# Redesigning a minibinder against an ArsR family regulator

The target is an efflux system transcriptional regulator of the ArsR family from Methanosarcinaceae, possibly one domain of it: MQEKCDRVNPEQIENLLQKVPDPEYITRMSAVFQALQSDTRLKILFLLRQKEMCVCELEQALEVTQSAVSHGLRTLRQLDLVRVRREGKFTVYYIADEHVRTLIEMCLEHVEEKI

The starting binder is a helical protein of 74 residues: NSLAARRARRRELMEGLRENKAEYEQAKARGDELHVYVAKEDISYTLKELLELGLEGSPAERRMTREAREILAQ

The two are predicted to dock like this:
């Protein structure tokens, strides 16, 4: 027989669950973190923190193919982590908003403390 | 550079091309001129790398790349 856990308080657990975001938001947050599970996509975000860039600039900086850059940008764009505009003949990418900047900076600060 | 690595990369690029084409069709359907343009650029990058691999595609893959080139010609 499995022992009953004395730490379980069902009423407290129910109250705590009410503070968990709705399943739709949890699913969208999970998709964001899956998109960040990529060295290339993280590097794109850190570069775009500094400067708005086109595909050719990102290709040069990252030393990967243009198709790899554009694929990474599309993944980030579909989750609204980066945005795009045209500037003359160039397609220019930039960080979507300050929440995205804060997210990746906080992650960096956390891992720097552990090293 | 092994044949196996080139074939694996080709499969990745073909999946990417499928995604590019879907984005193009969705953007076109909603009248989103910016994202039609972005999708066409993405298609162009994917086709360029596929050509550089120099591998033969299946008949279905060759049809998909032909359709993608037709999109770029528009």
């Amino acid at each position: 027989m499995q022992e009953k856990c004395d730490r379980v308080n069902p009423e407290q657990i129910e109250n705590l669950l009410q503070k968990v975001p709705d399943p739709e938001y949890i699913t969208r947050m999970s998709a964001v973190f899956q998109a960040l599970q990529s060295d290339t996509r993280l590097k794109i975000l850190f570069l775009l923190r500094q400067k708005e860039m086109c595909v050719c600039e990102l290709e040069q900086a990252l030393e990967v193919t243009q198709s790899a850059v554009s694929h990474g940008l599309r993944t980030l764009r579909q989750l609204d982590l980066v945005r795009v505009r045209r500037e003359g003949k160039f397609t220019v990418y930039y960080i979507a908003d300050e929440h995205v900047r804060t997210l990746i900076e906080m992650c960096l600060e956390h891992v720097e403390e552990k090293i | 550079n092994s044949l196996a690595a080139r074939r694996a990369r080709r499969r990745e690029l073909m999946e990417g091309l499928r995604e590019n084409k879907a984005e193009y069709e969705q953007a076109k359907a909603r009248g989103d001129e910016l994202h039609v343009y972005v999708a066409k650029e993405d298609i162009s990058y994917t086709l360029k790398e596929l050509l550089e691999l120099g591998l033969e595609g299946s008949p279905a893959e060759r049809r998909m790349t032909r359709e993608a080139r037709e999109i770029l010609a528009q």

The site spans a polar helical stretch of the target, including Q66, S67, S70, H71, R74, R77 and Q78, along with nearby V55 and the strand residues V84, R85, R86, T91 and Y93. The binder meets it with helices 1 and 2.

All structures and outcomes here come from a structural model, so they are plausible predictions that no experiment has checked. Each trial is compared with the baseline, the best design so far, beginning with the starting sequence.

## Trial 1: G to M at position 16, N to M at 20

In binder helix 1, G16 has no stable target contact and N20 grazes the target's R74. Replacing both leaves the ranking essentially unchanged, so the baseline stays.

M16 packs against target H71 and M20 against R74. New hydrogen bonds form elsewhere, but binder E23 loses its salt bridge to R77 and binder R9 its bond to S67. Gains and losses may cancel.

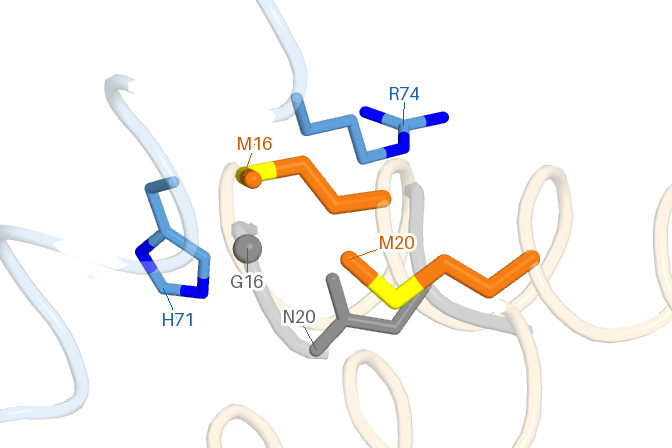
G to M at 16 and N to M at 20 beside target H71 and R74, with old side chains gray, new ones orange and target residues blue. Dashes in these pictures mark polar contacts in a single prediction; only those that persist from model to model count as bonds in the text.

## Trial 2: E to Y at position 23, D to N at 42

Binder E23 lies against target R74 and forms a salt bridge with R77, while D42, on helix 2, brushes S70 and both arginines. The variant is a far poorer predicted binder and is dropped.

The model cannot place it reliably. Removing negative charge beside the arginines is a likely cause.

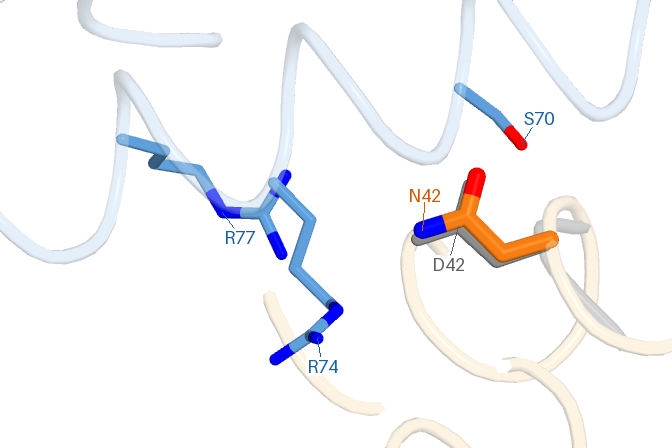
D to N at 42, laid onto the baseline pose, near target S70, R74 and R77.

## Trial 3: Y to H at position 45, E to I at 49

On binder helix 2, Y45 rests on target V55, Q66, S67 and S70, and E49 hydrogen-bonds to T65 and S67. Predicted affinity is much lower, and neither substitution is kept.

No dependable pose emerges. Histidine is more polar than tyrosine and isoleucine has no side-chain hydrogen bonds, so either could contribute.

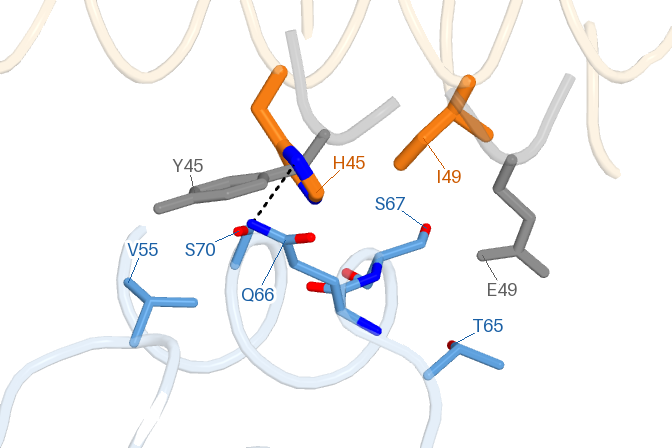
Y to H at 45 and E to I at 49, with target V55, T65, Q66, S67 and S70.

## Trial 4: E to K at position 23, E to L at 41

Binder E23 pairs with target R77, and E41 on helix 2 hydrogen-bonds to T91. This variant ranks far worse, leaving the baseline in place.

Its placement is uncertain. Lysine would bring positive charge toward the arginines, and leucine cannot replace the bond to T91.

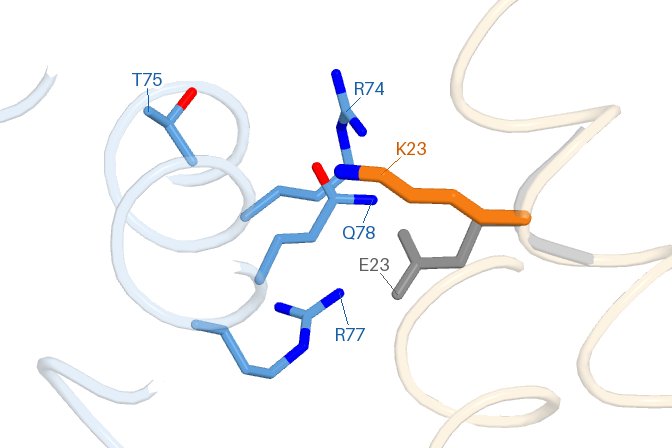
E to K at 23, laid onto the baseline pose, near target R74, T75, R77 and Q78.

## Trial 5: E to D at position 19, N to D at 20, E to Q at 23, E to I at 41

Binder E19 and E23 form salt bridges with target R74 and R77 respectively, N20 grazes R74, and E41 bonds to T91. The modelled interaction gets much weaker, and the set is discarded.

There is no reliable pose to inspect. Short aspartates may not reach far enough to compensate for the lost glutamates.

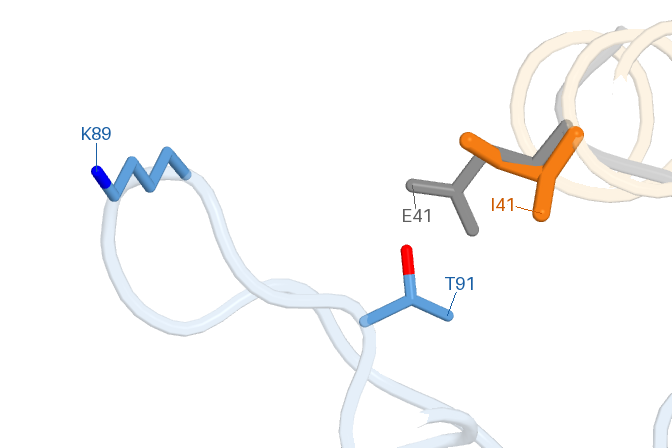
E to I at 41, laid onto the baseline pose, near target K89 and T91.

## Trial 6: L to A at position 13, E to W at 49

Binder L13, in helix 1, only skims target S67, whereas E49 hydrogen-bonds to it and to T65. The pair is predicted to weaken binding and is not retained.

The docking is unresolved. As in trial 3, losing a carboxylate that accepts bonds from target hydroxyls may matter.

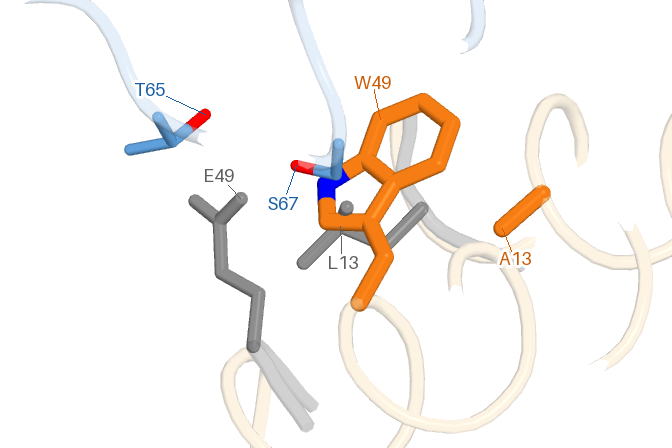
E to W at 49 and L to A at 13, with target T65 and S67.

## Trial 7: D to W at position 42, K to H at 48

Both binder residues make marginal contact from helix 2, D42 with target S70, R74 and R77, and K48 with Q66. The result ranks far below the baseline, which stands.

No convincing complex forms. Tryptophan removes a charge suited to the arginines and may crowd them.

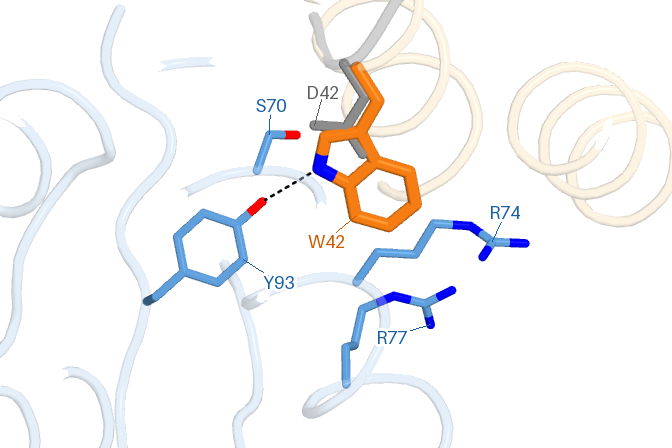
D to W at 42, with target S70, R74, R77 and Y93.

## Trial 8: Y to V at position 45, M to E at 64

Binder Y45 covers target V55, Q66, S67 and S70, while M64, in helix 3, makes no lasting target contact. This is a poorer predicted binder and is set aside.

Its pose is doubtful. Valine may be too small for the patch, or a charge at 64 may disturb the binder's fold.

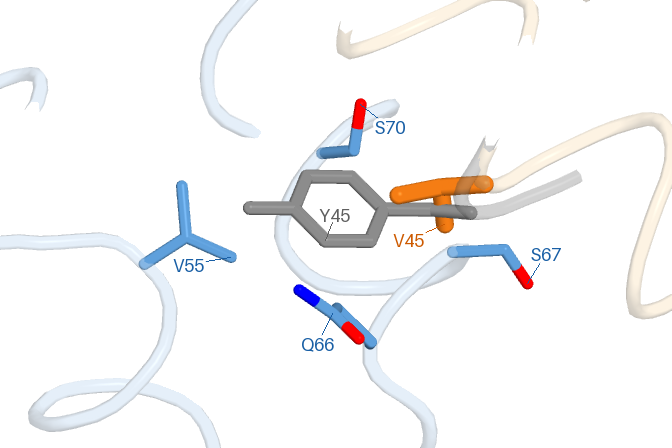
Y to V at 45, with target V55, Q66, S67 and S70.

## Trial 9: N to T at position 20, E to K at 41

Binder N20 sits at the edge of target R74, and E41 bonds to T91. Predicted affinity falls sharply, so the baseline holds.

The model finds no trustworthy placement. Reversing the charge at 41 plausibly clashes with this basic surface.

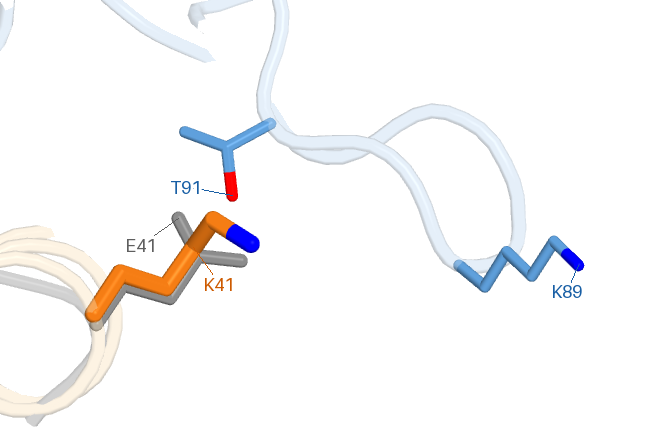
E to K at 41, laid onto the baseline pose, near target K89 and T91.

## Trial 10: V to A at position 38, E to Q at 41

On helix 2, binder V38 packs against target V84, near the bond from E41 to T91. The variant ranks worse and is not carried forward.

Its binding mode is unclear. Alanine offers less hydrophobic surface, and glutamine keeps glutamate's shape without its charge. Either loss could be responsible.

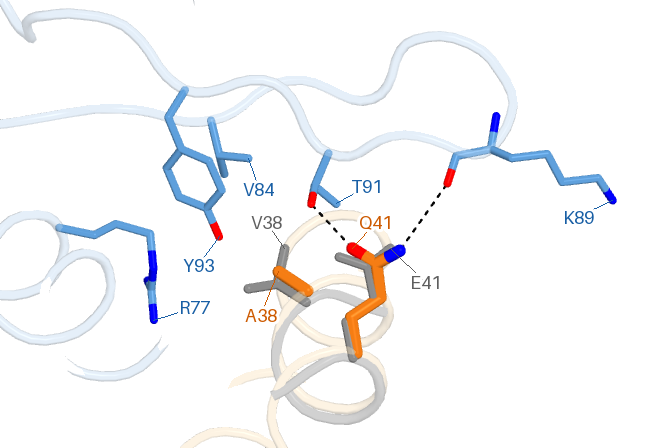
E to Q at 41 and V to A at 38, with target R77, V84, K89, T91 and Y93.

## Trial 11: E to I at position 19, L to Q at 34

Binder E19 forms a salt bridge with target R74, and L34, on helix 2, lies across V84, R85 and R86. Together the substitutions are predicted to weaken binding greatly, and both are dropped.

No firm pose results. Each probably mismatches its surroundings, putting a nonpolar group by a charge and a polar group on a packing surface.

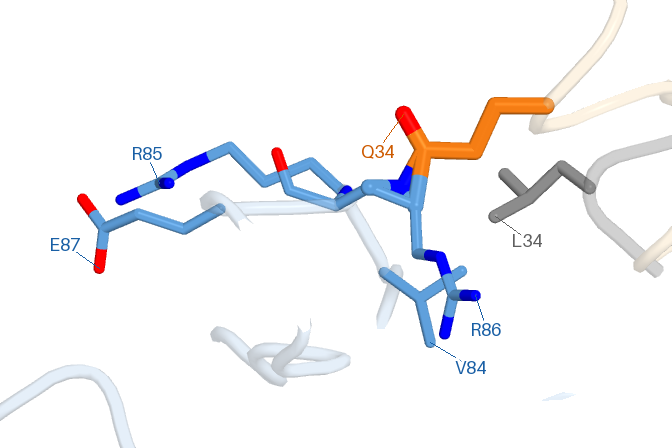
L to Q at 34, with target V84, R85, R86 and E87.

## Trial 12: G to M at position 16, N to M at 20, D to E at 42, T to V at 65

Binder G16 and T65 (helix 3) have no stable target contacts. N20 grazes target R74, and D42 brushes S70, R74 and R77. The modelled interaction gets stronger, and this becomes the baseline.

The methionines again pack on H71 and R74, and E42 now forms salt bridges with R74 and R77. Binder R9 switches from S67 to H71, E23 gains a bond to Q78, and E49 loses its bond to target T65.

Since the methionines alone made little difference, glutamate's longer reach is a likely explanation. Binder V65 makes no steady target contact, but its contribution cannot be separated.

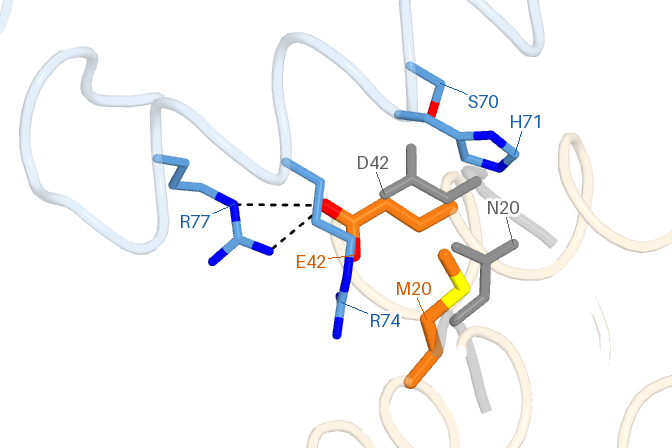
D to E at 42 and N to M at 20, with target S70, H71, R74 and R77.

## Trial 13: Y to E at position 37, S to R at 44

On helix 2 of this baseline, Y37 packs against target R86 and hydrogen-bonds to the K89 backbone, while S44 has no steady partner on the target. Predicted affinity is higher, and both substitutions enter the baseline.

E37 only grazes R86, R44 makes no stable target contact, and binder E41 shifts its bond from T91 to Y93. These contacts do not readily explain the gain, though negative charge near R86 may help.

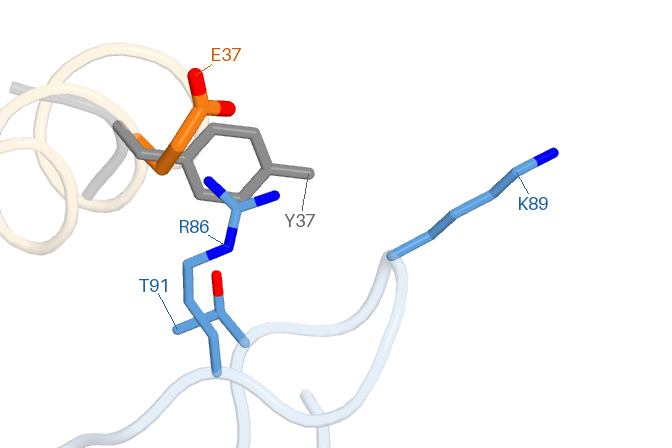
Y to E at 37, with target R86, K89 and T91.

## Trial 14: S to N at position 2, G to D at 54

Both are binder loop residues without lasting target contacts. The variant ranks about level with the baseline, which is retained.

Neither replacement engages the target, which probably explains the indifference.

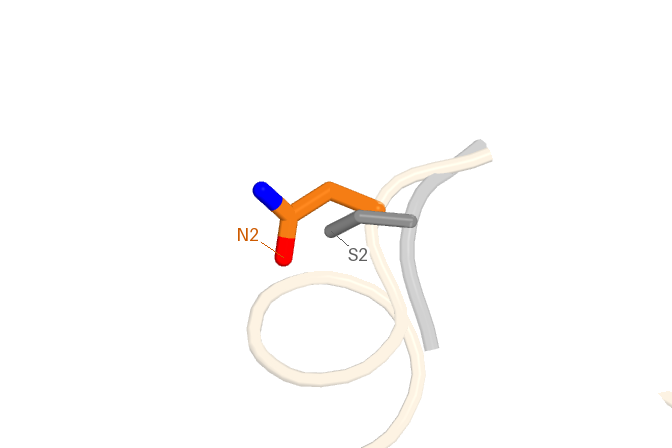
S to N at 2, with no target residue close enough to draw.

## Trial 15: L to F at position 13, M to E at 16, L to F at 34, E to V at 37

Binder L13 skims target H71 and M16 packs against it. L34 covers V84 through R86, and E37 grazes R86. The combination is a much poorer predicted binder and is discarded.

It cannot be positioned with confidence. Bulky rings, lost methionine packing or lost charge at 37 could each contribute.

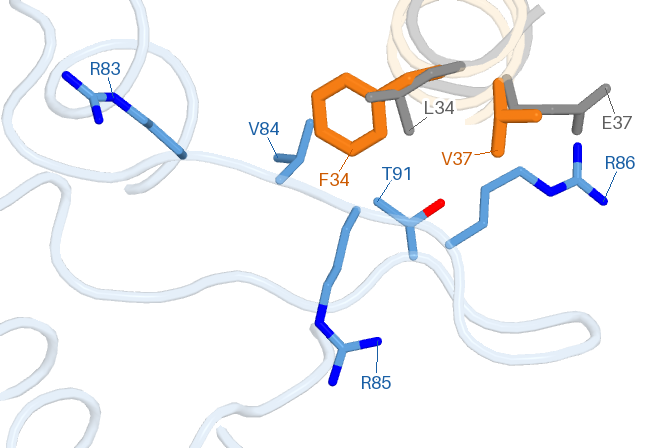
L to F at 34 and E to V at 37, laid onto the baseline pose, near target R83, V84, R85, R86 and T91.

## Trial 16: E to D at position 25, Y to I at 45

Binder E25, in helix 1, has no stable target contact, and Y45 now rests on target V55, Q66 and S70. The variant ranks better and becomes the baseline.

I45 packs on Q66, S67 and S70, giving up V55, while D25 stays out of steady contact. Isoleucine may fit this patch better than the smaller valine or polar histidine, but those were tried in an earlier baseline, and position 45 never changes alone.

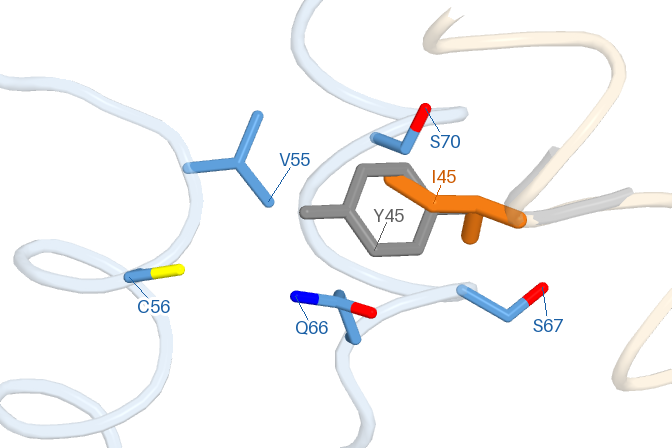
Y to I at 45, with target V55, C56, Q66, S67 and S70.

## The final design

The best design combines the substitutions of trials 12, 13 and 16: NSLAARRARRRELMEMLREMKAEYDQAKARGDELHVEVAKEEIRITLKELLELGLEGSPAERRMVREAREILAQ

It ranks far better than the start, and its predicted interface is confident.

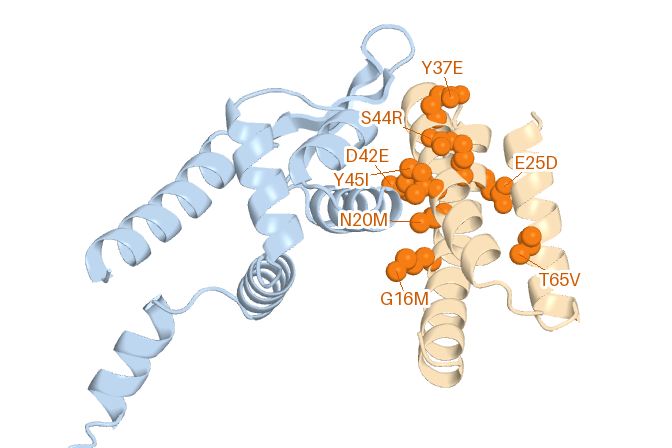
The final complex, with the target pale blue, the binder pale orange and side chains that differ from the start as orange spheres.

## What this target wants

The predictions favor glutamates around the target's R74 and R77. Binder E19 pairs with R74, while E23 and E42 reach both arginines. Hydrogen bonds extend the interface, from binder E41 to Y93, E49 to S67, E23 to Q78, and R9 and T46 to H71.

They also favor flexible or branched nonpolar side chains for packing: binder M16 on H71, M20 on R74, L34 on V84 through R86, V38 on V84 and R77, and I45 on Q66, S67 and S70.

The modelled results argue against removing or reversing negative charge at binder positions 19, 23, 41, 42 and 49. They also discourage glutamine or phenylalanine at 34, alanine at 38, and histidine or valine at 45. Because substitutions always come in groups, these preferences remain inferences.